# Side-chain swaps in a minibinder against a bacterial DUF1801 protein

A loop tyrosine marks the binding site on the target, a bacterial DUF1801 domain-containing protein, and two helices of an 83-residue minibinder gather around it. All structures and binding effects described here are computed, not measured.

Target sequence: MMPNAFASIDEYLAAVADPRQRATLEKLRRTIKSTVPHAEECFSYGMPAFRVGKPLVAFAAARRHCALYPMSGRIIAELADELSKFDTSKGTIRFQPERPPSAALLRRIIRARLAEIESATSKKSAKGKSVKKKCAKAKTANGKSVKKKTAKNK

Starting binder: NKEREERVREVYEEAKKKVKDPKDQKLLLRLLLRMVERGLAYDPKTLLKAYRDYKKIKKGEISYEDIDEDEPNFLGDMMKDLQ

Here is the predicted structure of the unmutated complex.
């Protein structure tokens, strides 16, 4: 018997028993989609999530609250003043479904994370050039064949 | 909830097949229960991934901060009370 692996965020949300959590997270999902239309829906460690190559944001209907995961420890610290009324930790914003982050705050979080992804992609590309030289000398251990083996996934 | 308990048991038993050490099997169960509490979509593959990443962190092969580049930092929050 297959354990419940949700095939989609639709299936996940349909399984959320609390209708207030479900409605609030459906609205949050719509805000993410409208902010980054090309983001792909996925699951990250079992969290319904969005990605743009890398994890963008995720969310969940926890037992006693809703959770938003900016996928970044820096963003929560950067927005500490705006998040002061929320229960937060390094990578988690917890809220009751009746008092979610505003759409404006959500968009700020999403855009900040997108900028991190874009910046990390640029650094990875430059670092990949350096690593490629390092990898190339490791890969040429048996002669002259120089192979560019920088995997695009790191 | 009886349905939830049955699902949890099924997921644990399937994932346990890949982990022979009794201490690690206990860790696997504790991790699974934490995933349930947080409302995560749990399945054997996801549970085993979280378990393996936790083990790498405990060995010092990666840190919670290292997974920020390619993985969410929430793993540190989820795992911090586990042995």
């Amino acid at each position: 018997m297959m354990p419940n692996a949700f095939a989609s965020i639709d299936e996940y949300l349909a399984a959320v028993a609390d209708p207030r959590q479900r409605a609030t997270l459906e609205k949050l999902r719509r805000t993410i989609k409208s902010t980054v239309p090309h983001a792909e829906e996925c699951f990250s460690y079992g969290m319904p999530a969005f990605r743009v190559g890398k994890p963008l944001v995720a969310f969940a209907a926890a037992r006693r609250h809703c959770a938003l995961y900016p996928m970044s420890g820096r963003i929560i610290a950067e927005l500490a003043d705006e998040l002061s009324k929320f229960d937060t930790s390094k990578g988690t914003i917890r809220f009751q479904p009746e008092r979610p982050p505003s759409a404006a705050l959500l968009r700020r979080i999403i855009r900040a994370r997108l900028a991190e992804i874009e910046s990390a992609t640029s650094k990875k590309s430059a670092k990949g050039k350096s690593v490629k030289k390092k990898c190339a000398k490791a890969k040429t251990a048996n002669g002259k064949s120089v192979k560019k083996k920088t995997a695009k996934n790191k | 909830n009886k349905e939830r308990e049955e699902r949890v048991r099924e997921v644990y038993e399937e994932a346990k097949k890949k982990v022979k050490d009794p201490k690690d099997q206990k860790l696997l169960l504790r991790l699974l229960l934490r995933m349930v509490e947080r409302g995560l979509a749990y399945d054997p593959k996801t549970l085993l991934k979280a378990y393996r990443d936790y083990k790498k962190i405990k060995k010092g092969e990666i840190s919670y901060e290292d997974i920020d580049e390619d993985e969410p930092n929430f793993l540190g929050d989820m795992m911090k009370d586990l042995q």

Each candidate is made from and compared with the parent, the best design so far. Swaps always refer to binder residues.

## A41N + E71Y + F74L

Loop residue A41 lies against target F6, F43 and G46, sharing a backbone hydrogen bond with the last. In helix 4, E71 and F74 touch target Y45, and F74 also meets target M47 and Y69. The candidate is predicted to be severely damaging. No reliable pose emerges to show which swap is responsible.

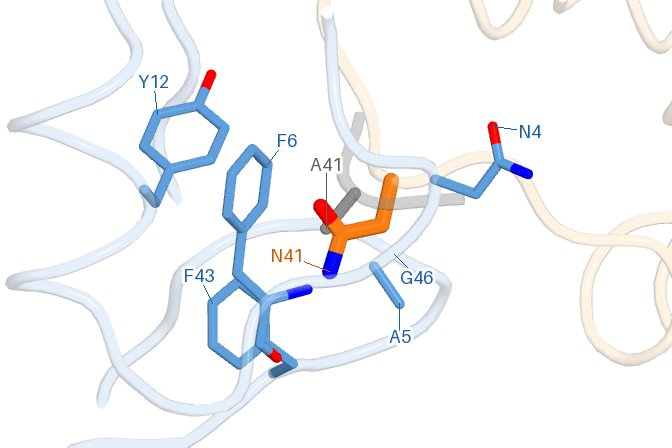
A41N, with the old side chain gray, the new one orange, and target residues including F6, F43 and G46 blue. Here and below, any dashes link polar atoms that lie close in one sampled model; the text counts only contacts that most of the models share.

## A41H + A50G

A41 adjoins target F6 and G46, while A50 in helix 3 touches target Y45. This pair is predicted to be highly damaging. The binder has no dependable placement; histidine may crowd the loop, or glycine may loosen the helix.

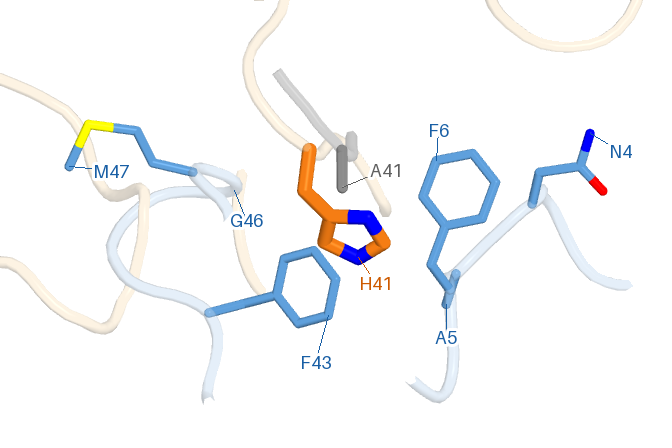
A41H overlaid on the parent's pose, near target F6, F43 and G46.

## L40M + T46I

Loop residue L40 rests on target G46 and M47, and T46 in helix 3 on target Y45. The swaps are predicted to be advantageous and are carried forward. M40 contacts target Y45 and M47, and I46 covers target Y45 and G46. Better nonpolar packing around the tyrosine may outweigh losses elsewhere, including binder D70's salt bridge to target K54.

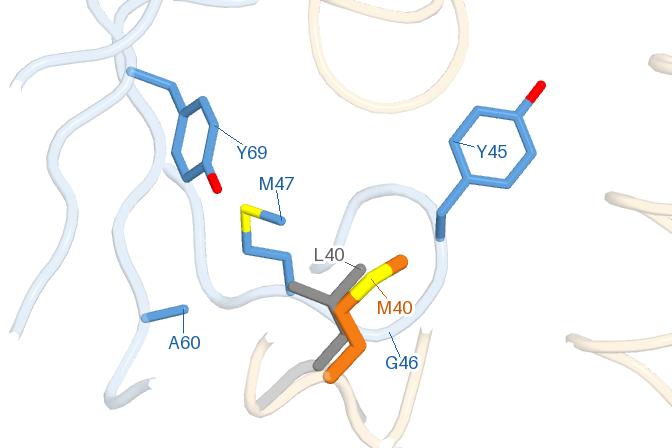
L40M beside target Y45, G46 and M47.

## E69Y + E71S + P72S

In helix 4, E69 grazes target P55, E71 lies against target Y45, and P72 has no steady partner. The combination is predicted to be damaging. The pose moves, and although S71 hydrogen-bonds to target S44, binder I46 leaves target G46. These contacts do not clearly explain the decline.

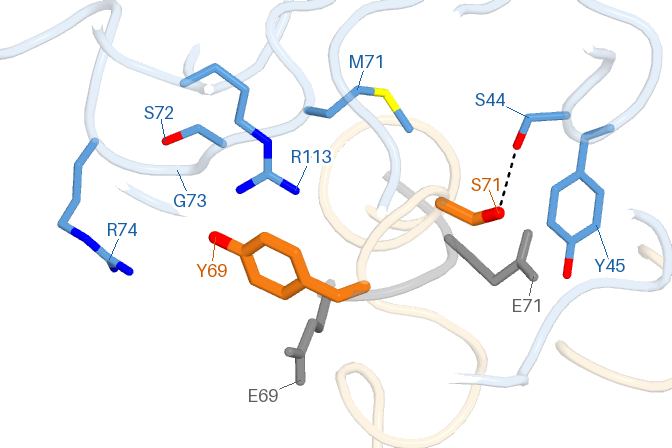
E71S and E69Y with target S44, Y45, M71 and R113.

## R7H + E69L + E71G

R7 in helix 1 hydrogen-bonds to target N4, while E69 brushes target P55 and E71 contacts target Y45. Replacing them is predicted to be damaging. H7 bonds to the backbone of target M1 and M2, but G71 gives up the tyrosine contact, a plausible cost.

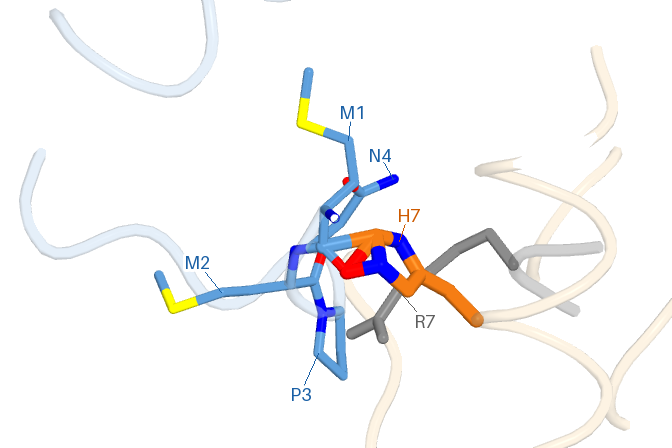
R7H near target M1, M2, P3 and N4.

## M40Q + D53E + D66M

M40 touches target Y45 and M47, D53 in helix 3 hydrogen-bonds to that tyrosine, and loop residue D66 has no lasting contact. The set is predicted to be severely damaging. No convincing pose remains, perhaps because glutamine adds polarity to a nonpolar contact or the longer glutamate misplaces the hydrogen bond.

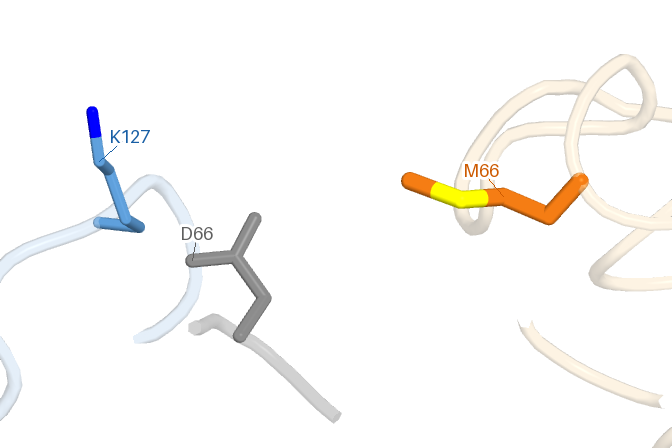
D66M overlaid on the parent's pose, with target K127.

## A41K + D43N + D68S

Among these loop residues, A41 sits against target F6 and G46, D43 skims target N4 and A5, and D68 lacks a steady partner. The candidate is predicted to be strongly damaging. Its placement is uncertain, and lysine may be too large for position 41.

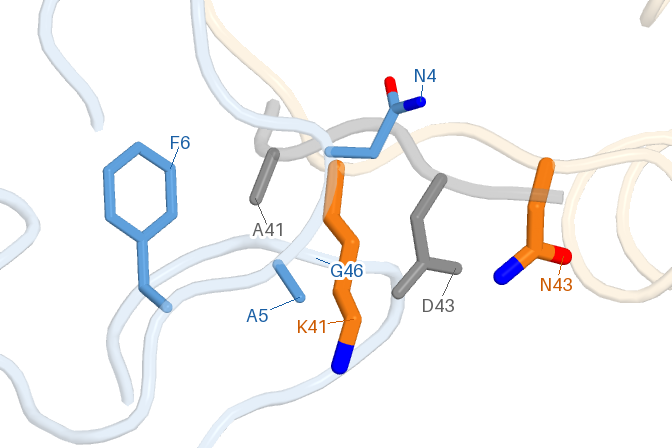
A41K and D43N beside target N4, A5, F6 and G46.

## R7L + M40D

R7 hydrogen-bonds to target N4, and M40 leans on target Y45 and M47. Together the swaps are predicted to be highly damaging. No reliable complex results, possibly because aspartate puts a charge against nonpolar surface while leucine cannot make arginine's side-chain hydrogen bonds.

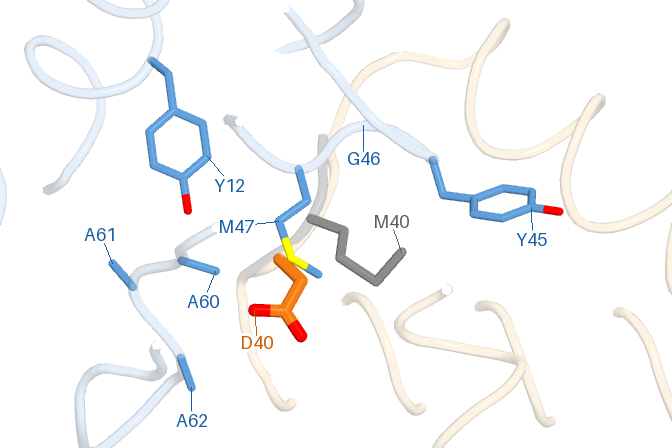
M40D overlaid on the parent's pose, near target Y45, G46 and M47.

## E69Y + E71F

E69 lightly touches target P55, and E71 rests against target Y45. Two aromatic replacements are predicted to be severely damaging. The binder shifts and F71 only grazes the tyrosine, suggesting that the added bulk fits poorly.

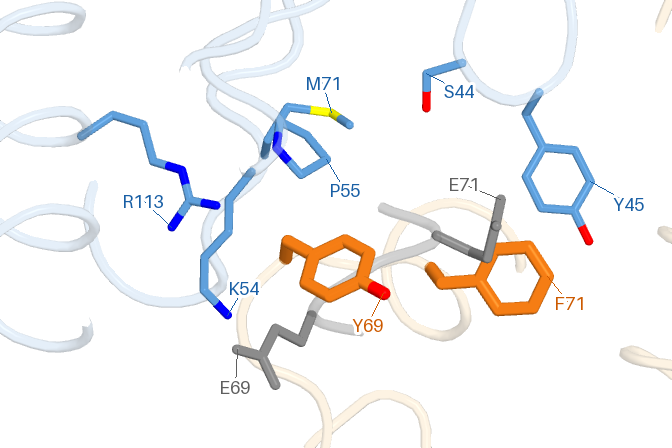
E71F and E69Y with target Y45, P55 and M71.

## G39V + D43N

The backbone of loop residue G39 hydrogen-bonds to target Y12, and D43 brushes target N4 and A5. This candidate is predicted to be strongly damaging. It has no trustworthy pose; branched valine may disallow a loop shape open to glycine.

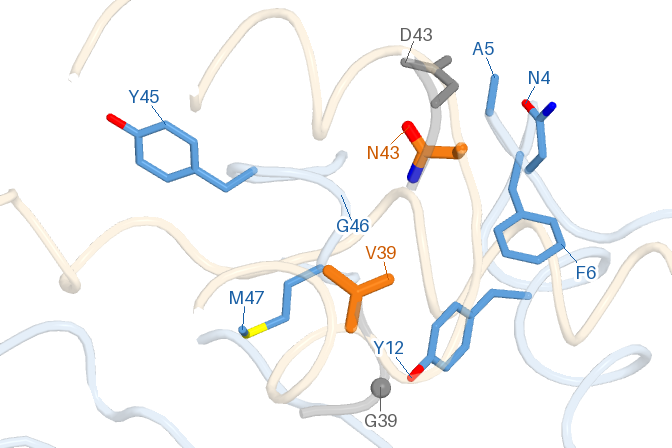
G39V and D43N overlaid on the parent's pose, with target N4, A5 and Y12.

## F74M + L75F

In helix 4, F74 contacts target M47 and Y69, and L75 contacts target Y45. The pair is predicted to be tolerated, with no clear change, so the parent stays. In a shifted pose, M74 also reaches target S44 and M71, while F75 keeps the tyrosine contact. Retaining hydrophobic character probably suffices here.

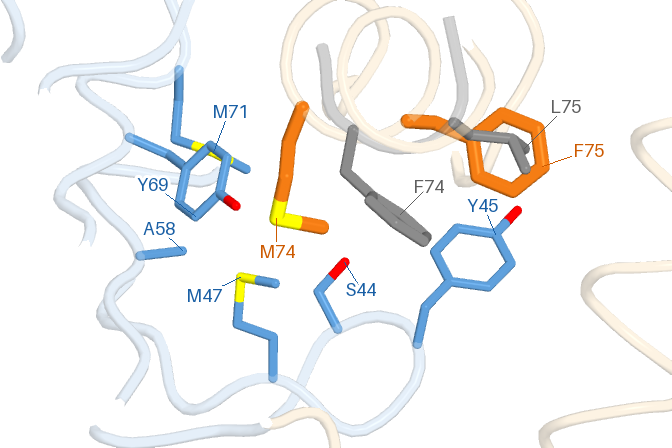
F74M and L75F among target Y45, M47, Y69 and M71.

## R38N + F74I

R38 in helix 2 skims target A60 to A62, while F74 sits on target M47 and Y69. Predicted to be advantageous, this candidate becomes the parent. N38 makes only glancing contacts, I74 adds target M71, and binder D77 settles against target S89 and T92. Isoleucine may fit the hydrophobic patch better, though neither swap is tested alone.

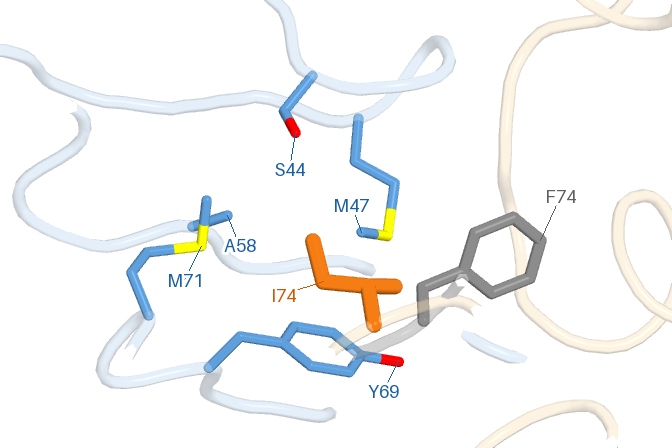
F74I beside target M47, Y69 and M71.

## E37D + A41G + P72A

E37 in helix 2 holds target R63 through packing, a salt bridge and a backbone hydrogen bond. A41 meets target F6 and G46, and P72 grazes target Y45. The swaps are predicted to be advantageous, and all are kept. D37 retains only the backbone bond, G41 has no steady contact, and A72 still grazes the tyrosine. Glycine may let the loop resettle, since binder D43 and I46 gain packing against target A5 and G46, respectively.

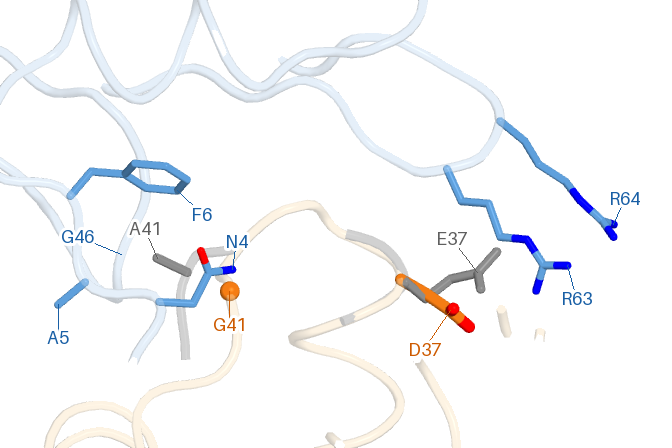
E37D and A41G with target F6, G46 and R63.

## D68S + I74T

In this parent, D68 engages target S72 and G73 and forms a salt bridge with target R74. Binder I74 covers target M47, Y69 and M71. Changing both is predicted to be severely damaging. The pose moves, S68 merely brushes target P55, and T74 keeps only target Y69. Lost charge pairing and hydrophobic surface may both contribute.

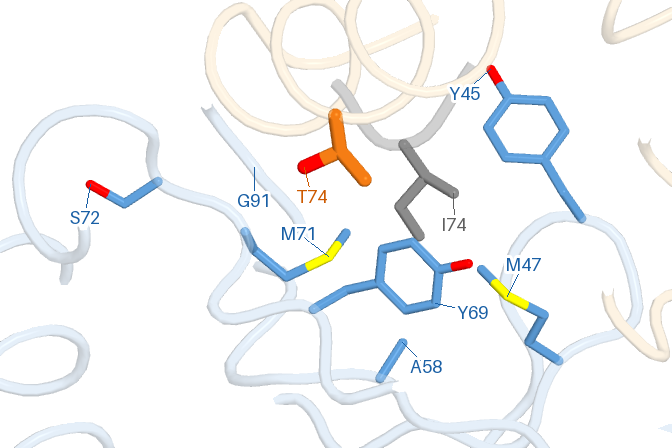
I74T among target M47, Y69 and M71.

## I46K + D68R

I46 lies on target Y45 and G46, and D68 pairs with target R74. These basic replacements are predicted to be highly damaging. The binder shifts, K46 loses the tyrosine, and R68 finds no stable partner, possibly because target R74 repels it.

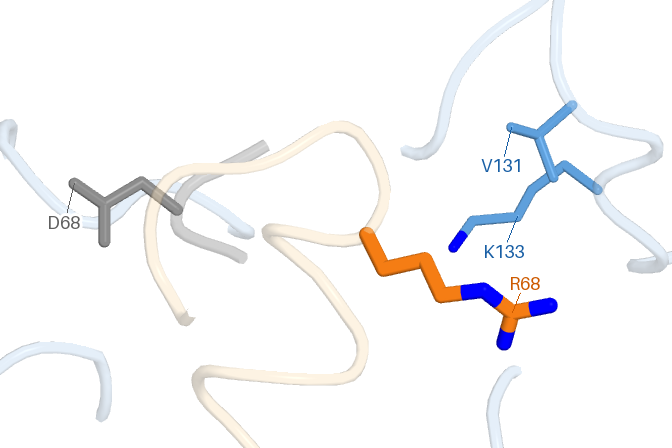
D68R with target V131 and K133, the parent overlaid on the new pose.

## N73T + D77A

In helix 4, N73 skims target S72 and G73, while D77 touches target S89 and hydrogen-bonds to target G91 and T92. The candidate is predicted to be tolerated but about neutral, and is not kept. In an altered pose, A77 contacts target Y69 and G91, and binder G41 bonds to the backbone of target G46, perhaps offsetting the lost hydrogen bonds.

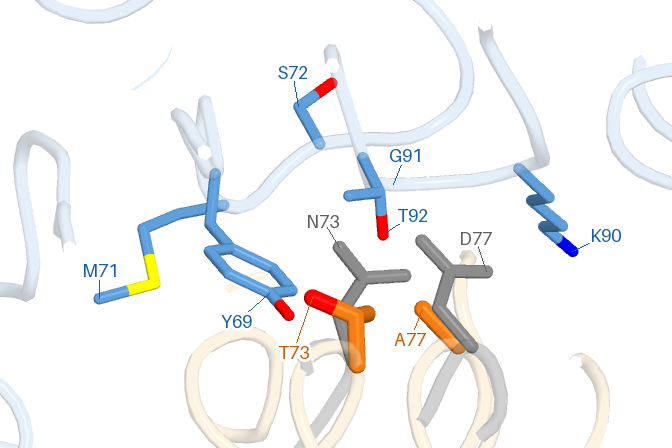
D77A and N73T near target Y69, S72, G91 and T92, the parent overlaid on the new pose.

## R34A + A50V + D70G

R34 in helix 2 has no steady target contact, A50 touches target Y45, and D70 in helix 4 grazes target M71 and R113. The set is predicted to be advantageous and is adopted. V50 stays on the tyrosine as the pose shifts, and binder N73 and D77 gain contacts with target K90. Fuller packing by valine or a repositioned helix 4 could explain the gain.

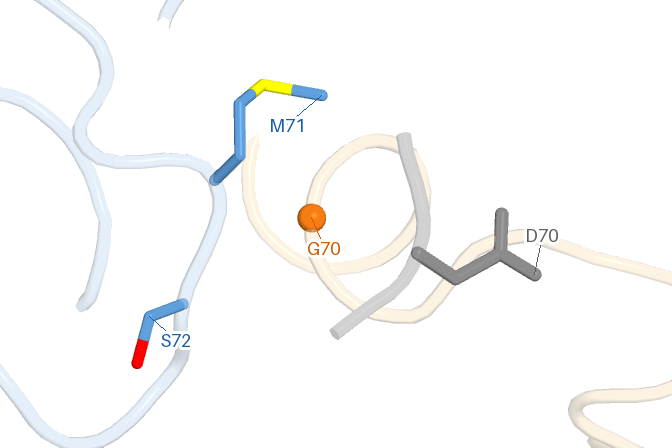
D70G beside target M71 and S72.

## The combined swaps

The best design carries R34A + E37D + R38N + L40M + A41G + T46I + A50V + D70G + P72A + F74I. It is predicted to be far better than the start, with a confidently modelled interface.

Final binder: NKEREERVREVYEEAKKKVKDPKDQKLLLRLLLAMVDNGMGYDPKILLKVYRDYKKIKKGEISYEDIDEGEANILGDMMKDLQ

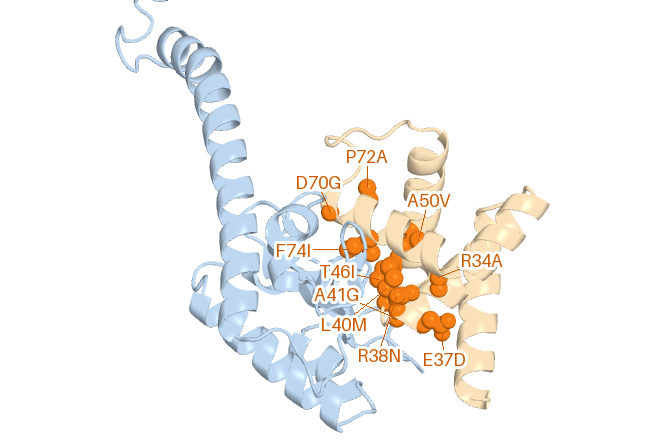
The final complex, with the target pale blue, the binder pale orange and side chains that differ from the start as orange spheres.

Because swaps come in groups, preferences at single positions are inferences. The predictions favor enclosing target Y45 with nonpolar binder residues M40, I46, V50 and L75, supported by packing from K49 and E71 and a hydrogen bond from D53. Target M47, Y69 and M71 appear to suit a hydrophobic residue at binder position 74, such as isoleucine. Around this core, binder G39 bonds to target Y12, and acidic D37 and D81 pair with target R63 and R94. Binder D77 bonds to target K90 through T92, although it seems replaceable.

The predictions favor keeping binder G39, D68 and E71, with glycine or alanine at position 41. They disfavor candidates with larger residues at 41, polar replacements at 40 or 74, or positive charges at 46 and 68.